Scientist: The target is a SiaC family regulatory phosphoprotein domain-containing protein from Bacteroidota, possibly just one domain of it.

Target: MNSIFLKGTSQYPDITLDKATGRFEFSGNSIPEDAKEFFSPLFEWLDEYIANPNQETVVYFKMSYYNTPSSKMFFHIFKKLELLKQKGNVVRVKWTYTEEDMDMRDAGHDFAENTTVPVELIVIPEED

Starting minibinder: GEKERRRAELRKKIRTAAMYIEAHALSMKQMQIHPRAQIQDIKDAGLADTPEGKARIAELKQELEDVKKEAVEGHAKHMAKYNSLKAQLAAV

The two are predicted to dock like this:
Amino acid sequence: MNSIFLKGTSQYPDITLDKATGRFEFSGNSIPEDAKEFFSPLFEWLDEYIANPNQETVVYFKMSYYNTPSSKMFFHIFKKLELLKQKGNVVRVKWTYTEEDMDMRDAGHDFAENTTVPVELIVIPEED
Amino acid sequence: GEKERRRAELRKKIRTAAMYIEAHALSMKQMQIHPRAQIQDIKDAGLADTPEGKARIAELKQELEDVKKEAVEGHAKHMAKYNSLKAQLAAV
């Protein structure tokens, strides 16, 4: 299966979905014009991946900002990861937030409370 | 002051909890699309009566039942969180 490498913009996230290297990462900003349309190919990729996954899957969320439609898309990604875990895969999420971004910290806690997938919250210092 | 700050915090958490109720419902519908399509593909290929086709359909039907169970249980969990937050707001 082909990998997904999307370079982000001010409105669209940087995305890496690469089975061969085991790198699964979402970062940057997500305020897409049509969230369902943007994320649909990623969901299809994940369905194919779940049919023949790596033994371990670690997904990184390093978001700076995202809107409510994107939140719903992330929730669906978490549900797909739960299915993967139920099939016996070792699955974890690493959720990054900057030290002063209390909203992103709270969002990470919210997702952690709403999934059976282990979520590790990672604080990083502000660079500017 | 402090009461208004707490109320604002709780209102935000309530909006988030409401979003999770909706997101969960949509997700449970989406989770059924792929298994249902796979069952139909097996039937369309004329393989539904083969031993392998029967076994695969049974597996896919079990997946659908698991999604339906999660739809009920997950909704109850998300609704309980929402109601708990509303009760907290009413007590401030």
């Amino acid at each position: 299966m082909n990998s997904i490498f999307l370079k982000g913009t001010s409105q669209y996230p940087d995305i890496t979905l690469d089975k061969a290297t085991g790198r699964f990462e979402f970062s940057g900003n997500s305020i897409p014009e049509d969230a369902k349309e943007f994320f649909s190919p990623l969901f299809e990729w994940l369905d194919e991946y779940i049919a023949n996954p790596n033994q371990e899957t670690v997904v990184y969320f390093k978001m700076s900002y995202y809107n409510t439609p994107s939140s719903k898309m992330f929730f669906h990604i978490f549900k797909k990861l739960e299915l993967l875990k139920q099939k016996g895969n070792v699955v974890r999420v690493k959720w990054t937030y900057t030290e002063e971004d209390m909203d992103m910290r709270d969002a990470g806690h919210d997702f952690a409370e709403n999934t059976t997938v282990p979520v590790e919250l990672i604080v990083i210092p502000e660079e500017d | 002051g402090e009461k208004e700050r707490r109320r604002a915090e709780l209102r935000k958490k309530i909006r988030t909890a409401a979003m999770y109720i909706e997101a969960h419902a949509l997700s449970m519908k989406q989770m059924q699309i792929h298994p249902r399509a796979q069952i139909q593909d097996i039937k369309d290929a004329g393989l539904a009566d083969t031993p392998e086709g029967k076994a695969r359909i049974a597996e896919l039907k079990q997946e659908l039942e698991d999604v339906k169970k999660e739809a009920v249980e997950g909704h109850a969990k998300h609704m309980a969180k929402y109601n708990s937050l509303k009760a907290q707001l009413a007590a401030v």

What is the site like?

Colleague: It is a helical surface mixing aromatic and charged residues. The binder's first helix lies across target Lys72, Phe75 and His76, and its second adds contacts nearby. All structures and outcomes here are computed, and none has been measured. Each mutant is built on and compared with the template, the leading design at that point.

Scientist: How does the binder swap p.Glu22Met affect complex formation?

Colleague: It is predicted to be strongly disfavoured. Glu22 forms a salt bridge with target Lys72, which neutral methionine cannot do. That may matter, but the mutant has no reliable pose to inspect.

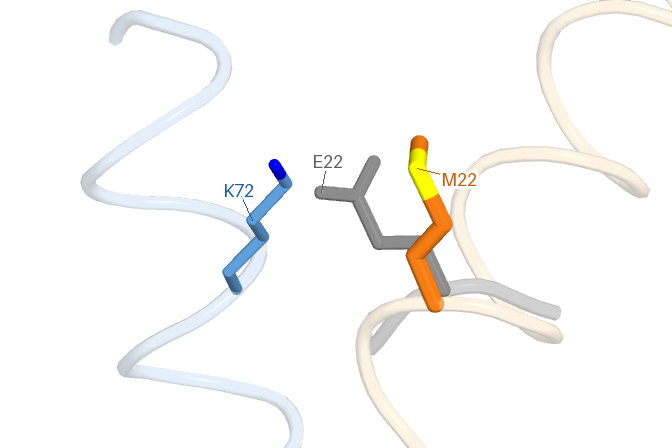
Binder swap p.Glu22Met near target Lys72, with the old side chain gray, the new one orange and target residues blue. Here and below, any dashes link polar atoms that lie close in one sampled model; the text goes by what most predictions agree on, which may be fewer bonds.

Scientist: Does p.Lys12Arg raise, lower or preserve binding?

Colleague: It is predicted to preserve it, so Lys12 stays. Lysine pairs with target Asp103, while arginine lies against Asp106 and pairs with Asp110. This acidic patch seems to accept either positive side chain.

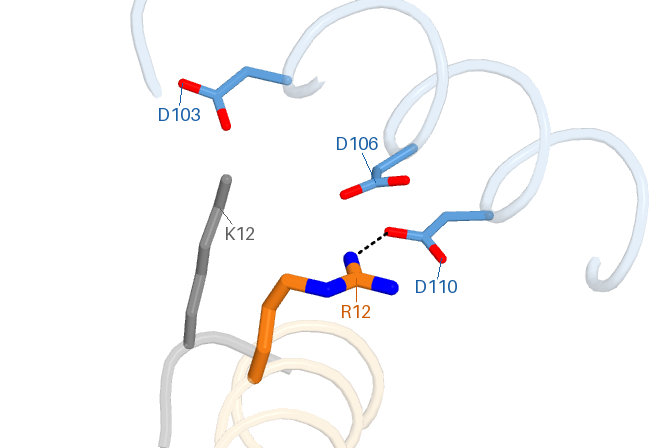
Swap p.Lys12Arg with target Asp103, Asp106 and Asp110.

Scientist: Would p.Ser27Tyr be a gain or a loss?

Colleague: A large predicted loss. Ser27 sits against target Phe75 and His76, hydrogen bonding to the latter. Tyrosine is probably too bulky there, though its binding arrangement is too uncertain to confirm that.

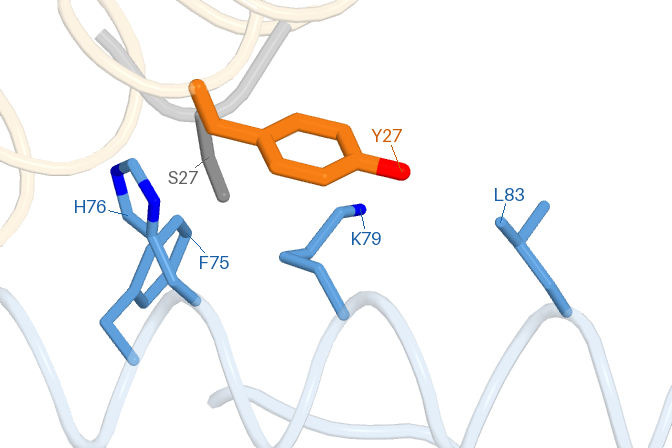
Swap p.Ser27Tyr with target Phe75, His76, Lys79 and Leu83.

Scientist: What does p.Ala23Ser do to the interaction?

Colleague: It is expected to loosen it greatly. Ala23 nestles against target Lys72 and Phe75. No dependable pose emerges for serine, but a hydroxyl may be costly to bury where a methyl fits.

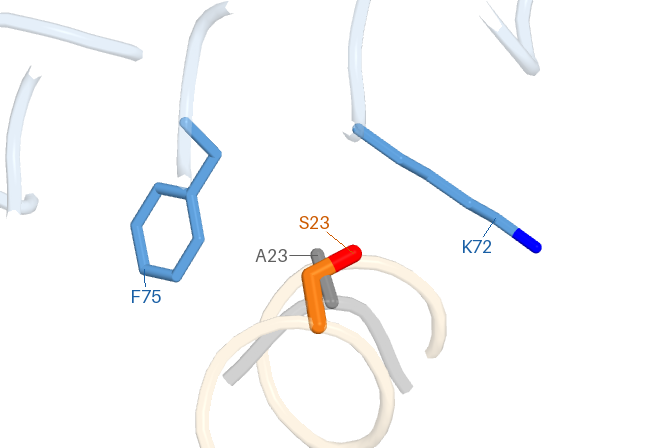
Swap p.Ala23Ser with target Lys72 and Phe75.

Scientist: What happens to complex formation with p.Leu26Trp?

Colleague: It is predicted to be strongly favoured, and this mutant becomes the template. Leu26 has no consistent contact, whereas tryptophan reaches target Lys36, Phe43, Met73 and His76. The broad ring apparently covers surface that leucine leaves unused. Binder Met31 also gains contact with target Lys79, while binder Lys81 loses its salt bridge to Glu113.

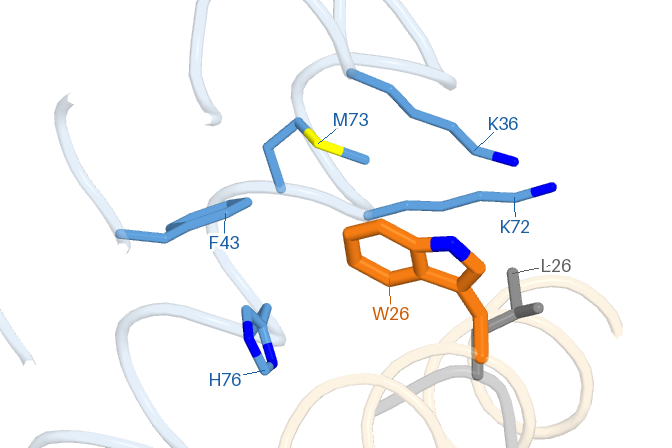
Swap p.Leu26Trp with target Lys36, Phe43, Lys72, Met73 and His76.

Scientist: Is binding raised, lowered or preserved by p.Met28Ser?

Colleague: Preserved, by prediction, and the template keeps Met28. Methionine rests against target Lys79 and serine makes no lasting contact, so that touch seems to contribute little.

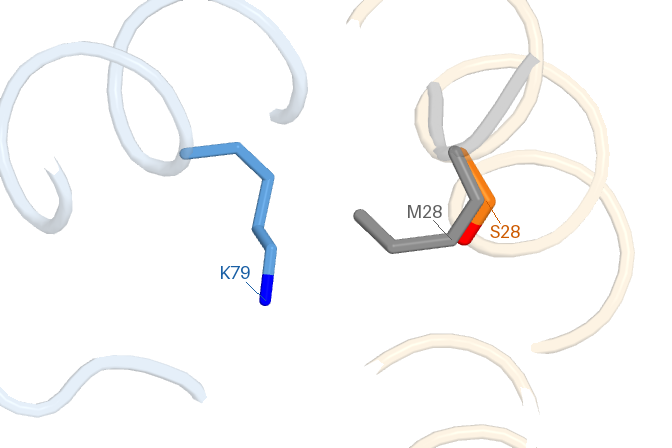
Swap p.Met28Ser with target Lys79.

Scientist: Is p.Ala23Pro a gain or a loss?

Colleague: A large loss is predicted. Proline keeps alanine's contact with target Lys72 but gives up Phe75. Binder Tyr20 loses its hydrogen bond to the backbone of target Phe111, and Trp26 leaves target Phe43, although the Lys81 salt bridge returns. Proline lacks a backbone NH and probably distorts the first helix.

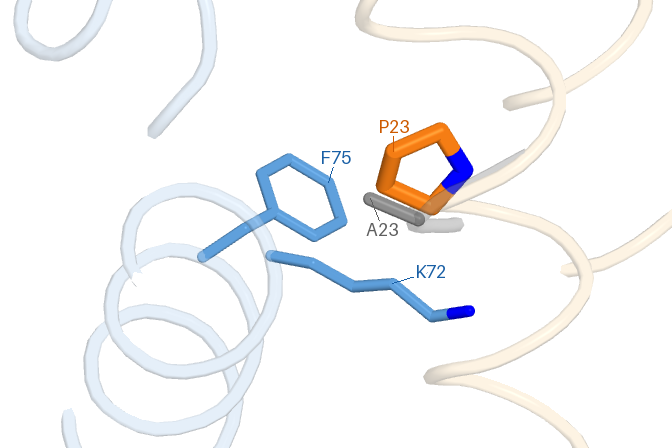
Swap p.Ala23Pro with target Lys72 and Phe75.

Scientist: What do p.Tyr20Ala and p.Ala23Asp together do to the interaction?

Colleague: They are predicted to loosen it sharply. Tyr20 touches target Phe75, Asp110, Phe111 and Asn114, while alanine retains only Phe75. Asp23 still meets Lys72 and Phe75, but puts a charge beside an aromatic ring, and binder Glu22 loses its salt bridge. Either swap could be responsible.

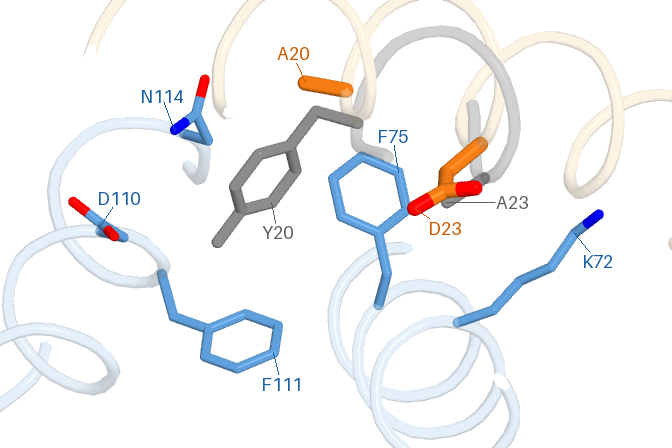
Swaps p.Tyr20Ala and p.Ala23Asp with target Lys72, Phe75, Asp110, Phe111 and Asn114.

Scientist: How does complex formation fare with p.Gln30Phe?

Colleague: It is strongly disfavoured in the prediction. Gln30 lies against target His76, and phenylalanine keeps that contact while adding Phe43. The contacts don't explain the result, but they show that touching more of the target is no guarantee.

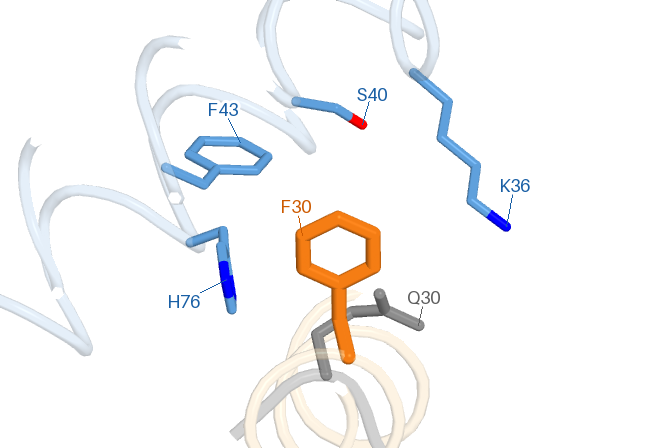
Swap p.Gln30Phe with target Lys36, Ser40, Phe43 and His76.

Scientist: Does p.Met31Gln raise, lower or preserve binding?

Colleague: It lowers predicted binding a great deal. Met31 fits against target His76, Lys79 and Leu83, whereas glutamine only grazes these and Lys80. Binder His34 also loses contact with target Asp47. The two side chains are similar in length, so methionine's nonpolar character is probably what counts.

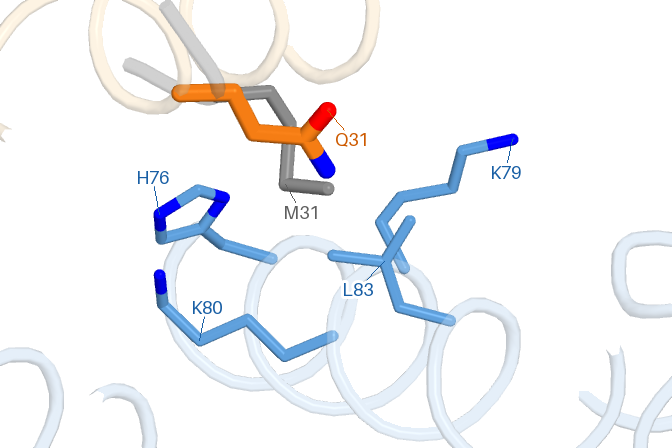
Swap p.Met31Gln with target His76, Lys79, Lys80 and Leu83.

Scientist: Would p.Lys12Ile with p.His24Leu be a gain or a loss?

Colleague: A predicted loss. Isoleucine forfeits the salt bridge to target Asp103, while leucine touches target Phe75 as histidine does. The His34 contact goes here too. The missing charge is a plausible cause, but the pair doesn't isolate it.

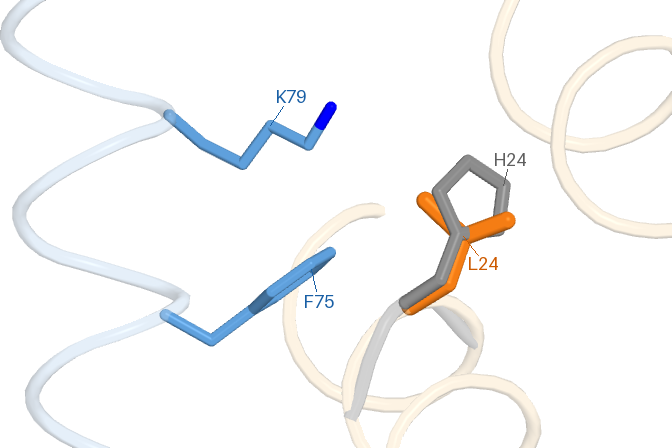
Swap p.His24Leu with target Phe75 and Lys79.

Scientist: What does p.Ala23Gly do to the interaction?

Colleague: It is expected to loosen it considerably. Without the methyl, the residue just brushes target Lys72 and Phe75, and glycine also tends to destabilise helices. Taken with serine and proline, this suggests a need for a small, nonpolar, helix-friendly residue.

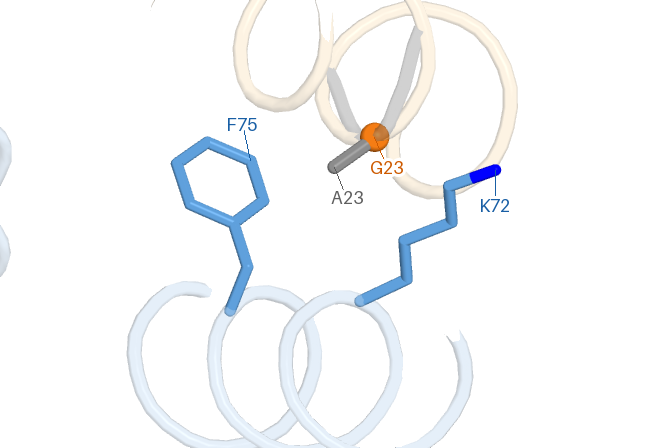
Swap p.Ala23Gly with target Lys72 and Phe75.

Scientist: How do p.Tyr20Leu and p.Trp26Thr together affect complex formation?

Colleague: It is predicted to be heavily disfavoured. The pair removes the ring beside target Phe75 and Phe111 and the ring beside Met73 and His76. Smaller side chains probably cover these patches poorly, but no trustworthy pose results, and the effects can't be separated.

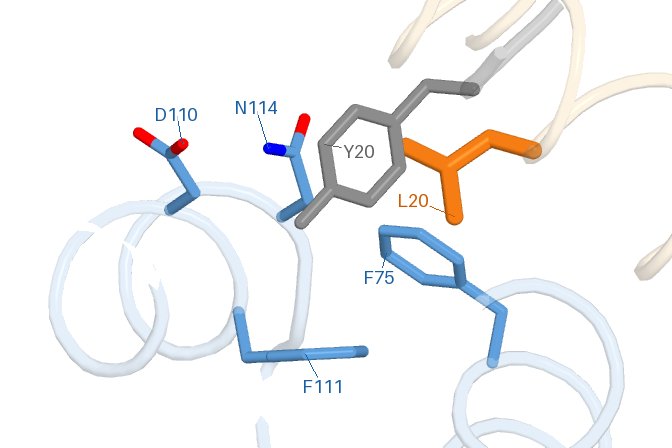
Swap p.Tyr20Leu with target Phe75, Asp110, Phe111 and Asn114.

Scientist: Is binding raised, lowered or preserved by p.Lys12Glu?

Colleague: Lowered, according to the prediction. The salt bridge to target Asp103 disappears, and glutamate finds no stable partner among the aspartates. Since arginine is tolerated, positive charge seems to be the useful feature.

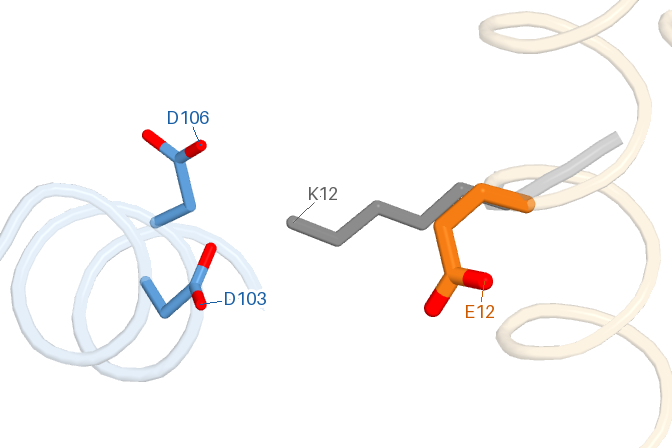
Swap p.Lys12Glu with target Asp103 and Asp106.

Scientist: Are p.Met19Phe and p.Tyr20Phe together a gain or a loss?

Colleague: A predicted gain, and both enter the template alongside Trp26. Phe19 keeps methionine's contacts with target Ser71 and Lys72 and adds Thr68. Phe20 keeps tyrosine's neighbours without the hydrogen bond to Phe111, which therefore looks dispensable here. Binder Gln30 gains a hydrogen bond to target Lys36, though Trp26 leaves Phe43, His34 leaves Asp47, and binder Glu70 nears the like-charged target Glu82. Broader nonpolar coverage may help, but neither swap can be credited alone.

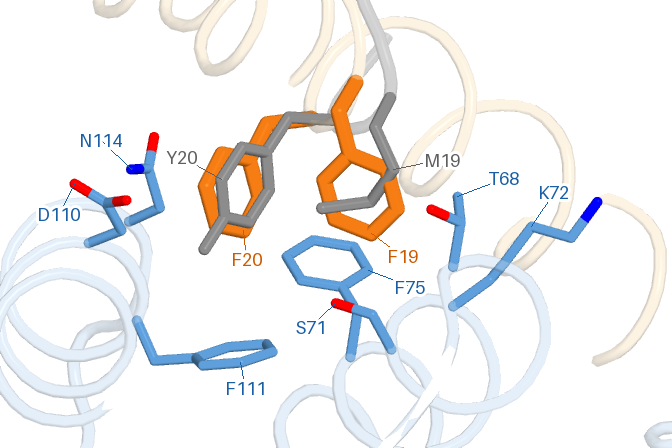
Swaps p.Met19Phe and p.Tyr20Phe with target Thr68, Ser71, Lys72, Phe75, Asp110, Phe111 and Asn114.

Scientist: What does p.Ser27Asp do to the interaction?

Colleague: It is predicted to loosen it greatly. Aspartate keeps serine's hydrogen bond to target His76 and its contact with Phe75, and reaches Lys79. However, binder Met28 and Met31 lose Lys79, and Ala23 loses Lys72. Like tyrosine, aspartate may be too large for this spot, and its charge could add a burial cost.

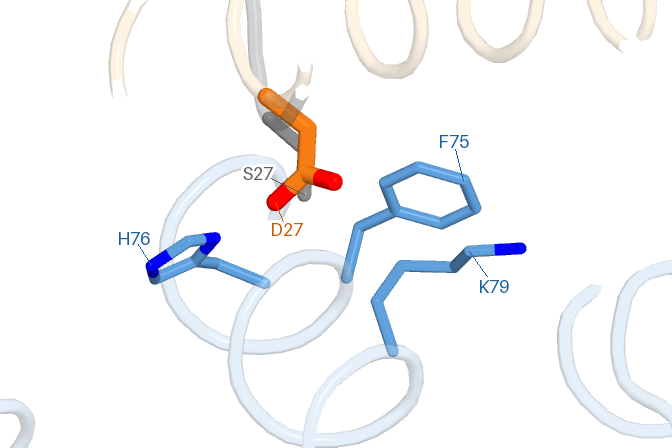
Swap p.Ser27Asp with target Phe75, His76 and Lys79.

Scientist: What happens to complex formation with p.His24Glu and p.Gln30His?

Colleague: It is predicted to be essentially unaffected, so the template stands. Glu24 still touches target Phe75 and forms a salt bridge with Lys79, but binder Glu70 loses its own bridge to that lysine. His30 only skims target Lys36 and His76, without glutamine's hydrogen bond. These and other shifts may cancel out.

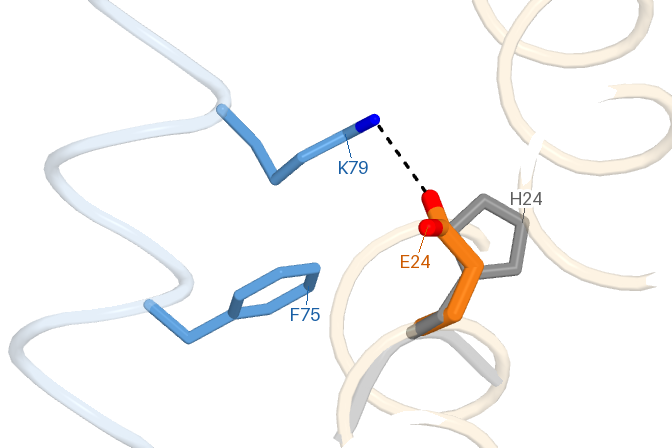
Swap p.His24Glu with target Phe75 and Lys79.

Scientist: Which design comes out best overall?

Colleague: The one carrying p.Leu26Trp, p.Met19Phe and p.Tyr20Phe. It is predicted to bind far better than the start, with a confidently modelled interface.

Final design: GEKERRRAELRKKIRTAAFFIEAHAWSMKQMQIHPRAQIQDIKDAGLADTPEGKARIAELKQELEDVKKEAVEGHAKHMAKYNSLKAQLAAV

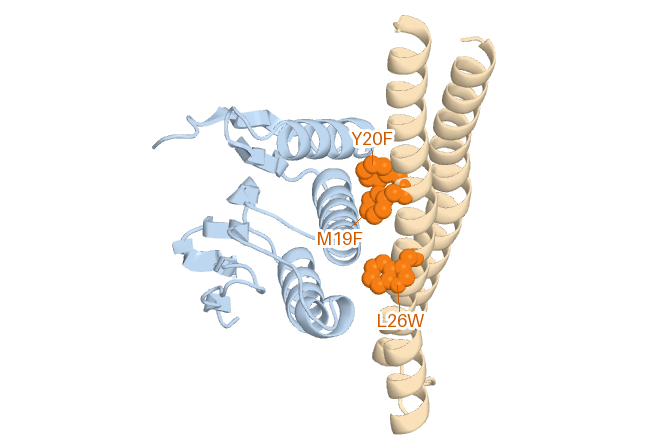
The final complex, with the target pale blue, the binder pale orange and side chains that differ from the start as orange spheres.

Scientist: So what does this target want from a binder?

Colleague: The predictions favour a first helix with large aromatic side chains around a close-fitting centre. Trp26, facing target Lys36, Lys72, Met73 and His76, gives the clearest gain. Phe19 and Phe20 are favoured as a pair, covering target Thr68 to Phe75 and Asp110 to Asn114. The centre needs small residues: Ala23 against target Lys72 and Phe75, and Ser27 hydrogen bonding to His76.

Further out, they favour nonpolar Met31 beside target Leu83, a positive residue at binder position 12 facing the aspartates, and Gln30 near target Lys36. Glu22 is worth keeping, although its salt bridge is absent from the final model. Position 28 looks tolerant, and 24 may be, though it changes only in pairs.

The predictions argue against bulk or negative charge at 27, serine, glycine or proline at 23, methionine at 22, phenylalanine at 30, glutamine at 31, glutamate at 12, and shrinking the rings at 20 and 26 together.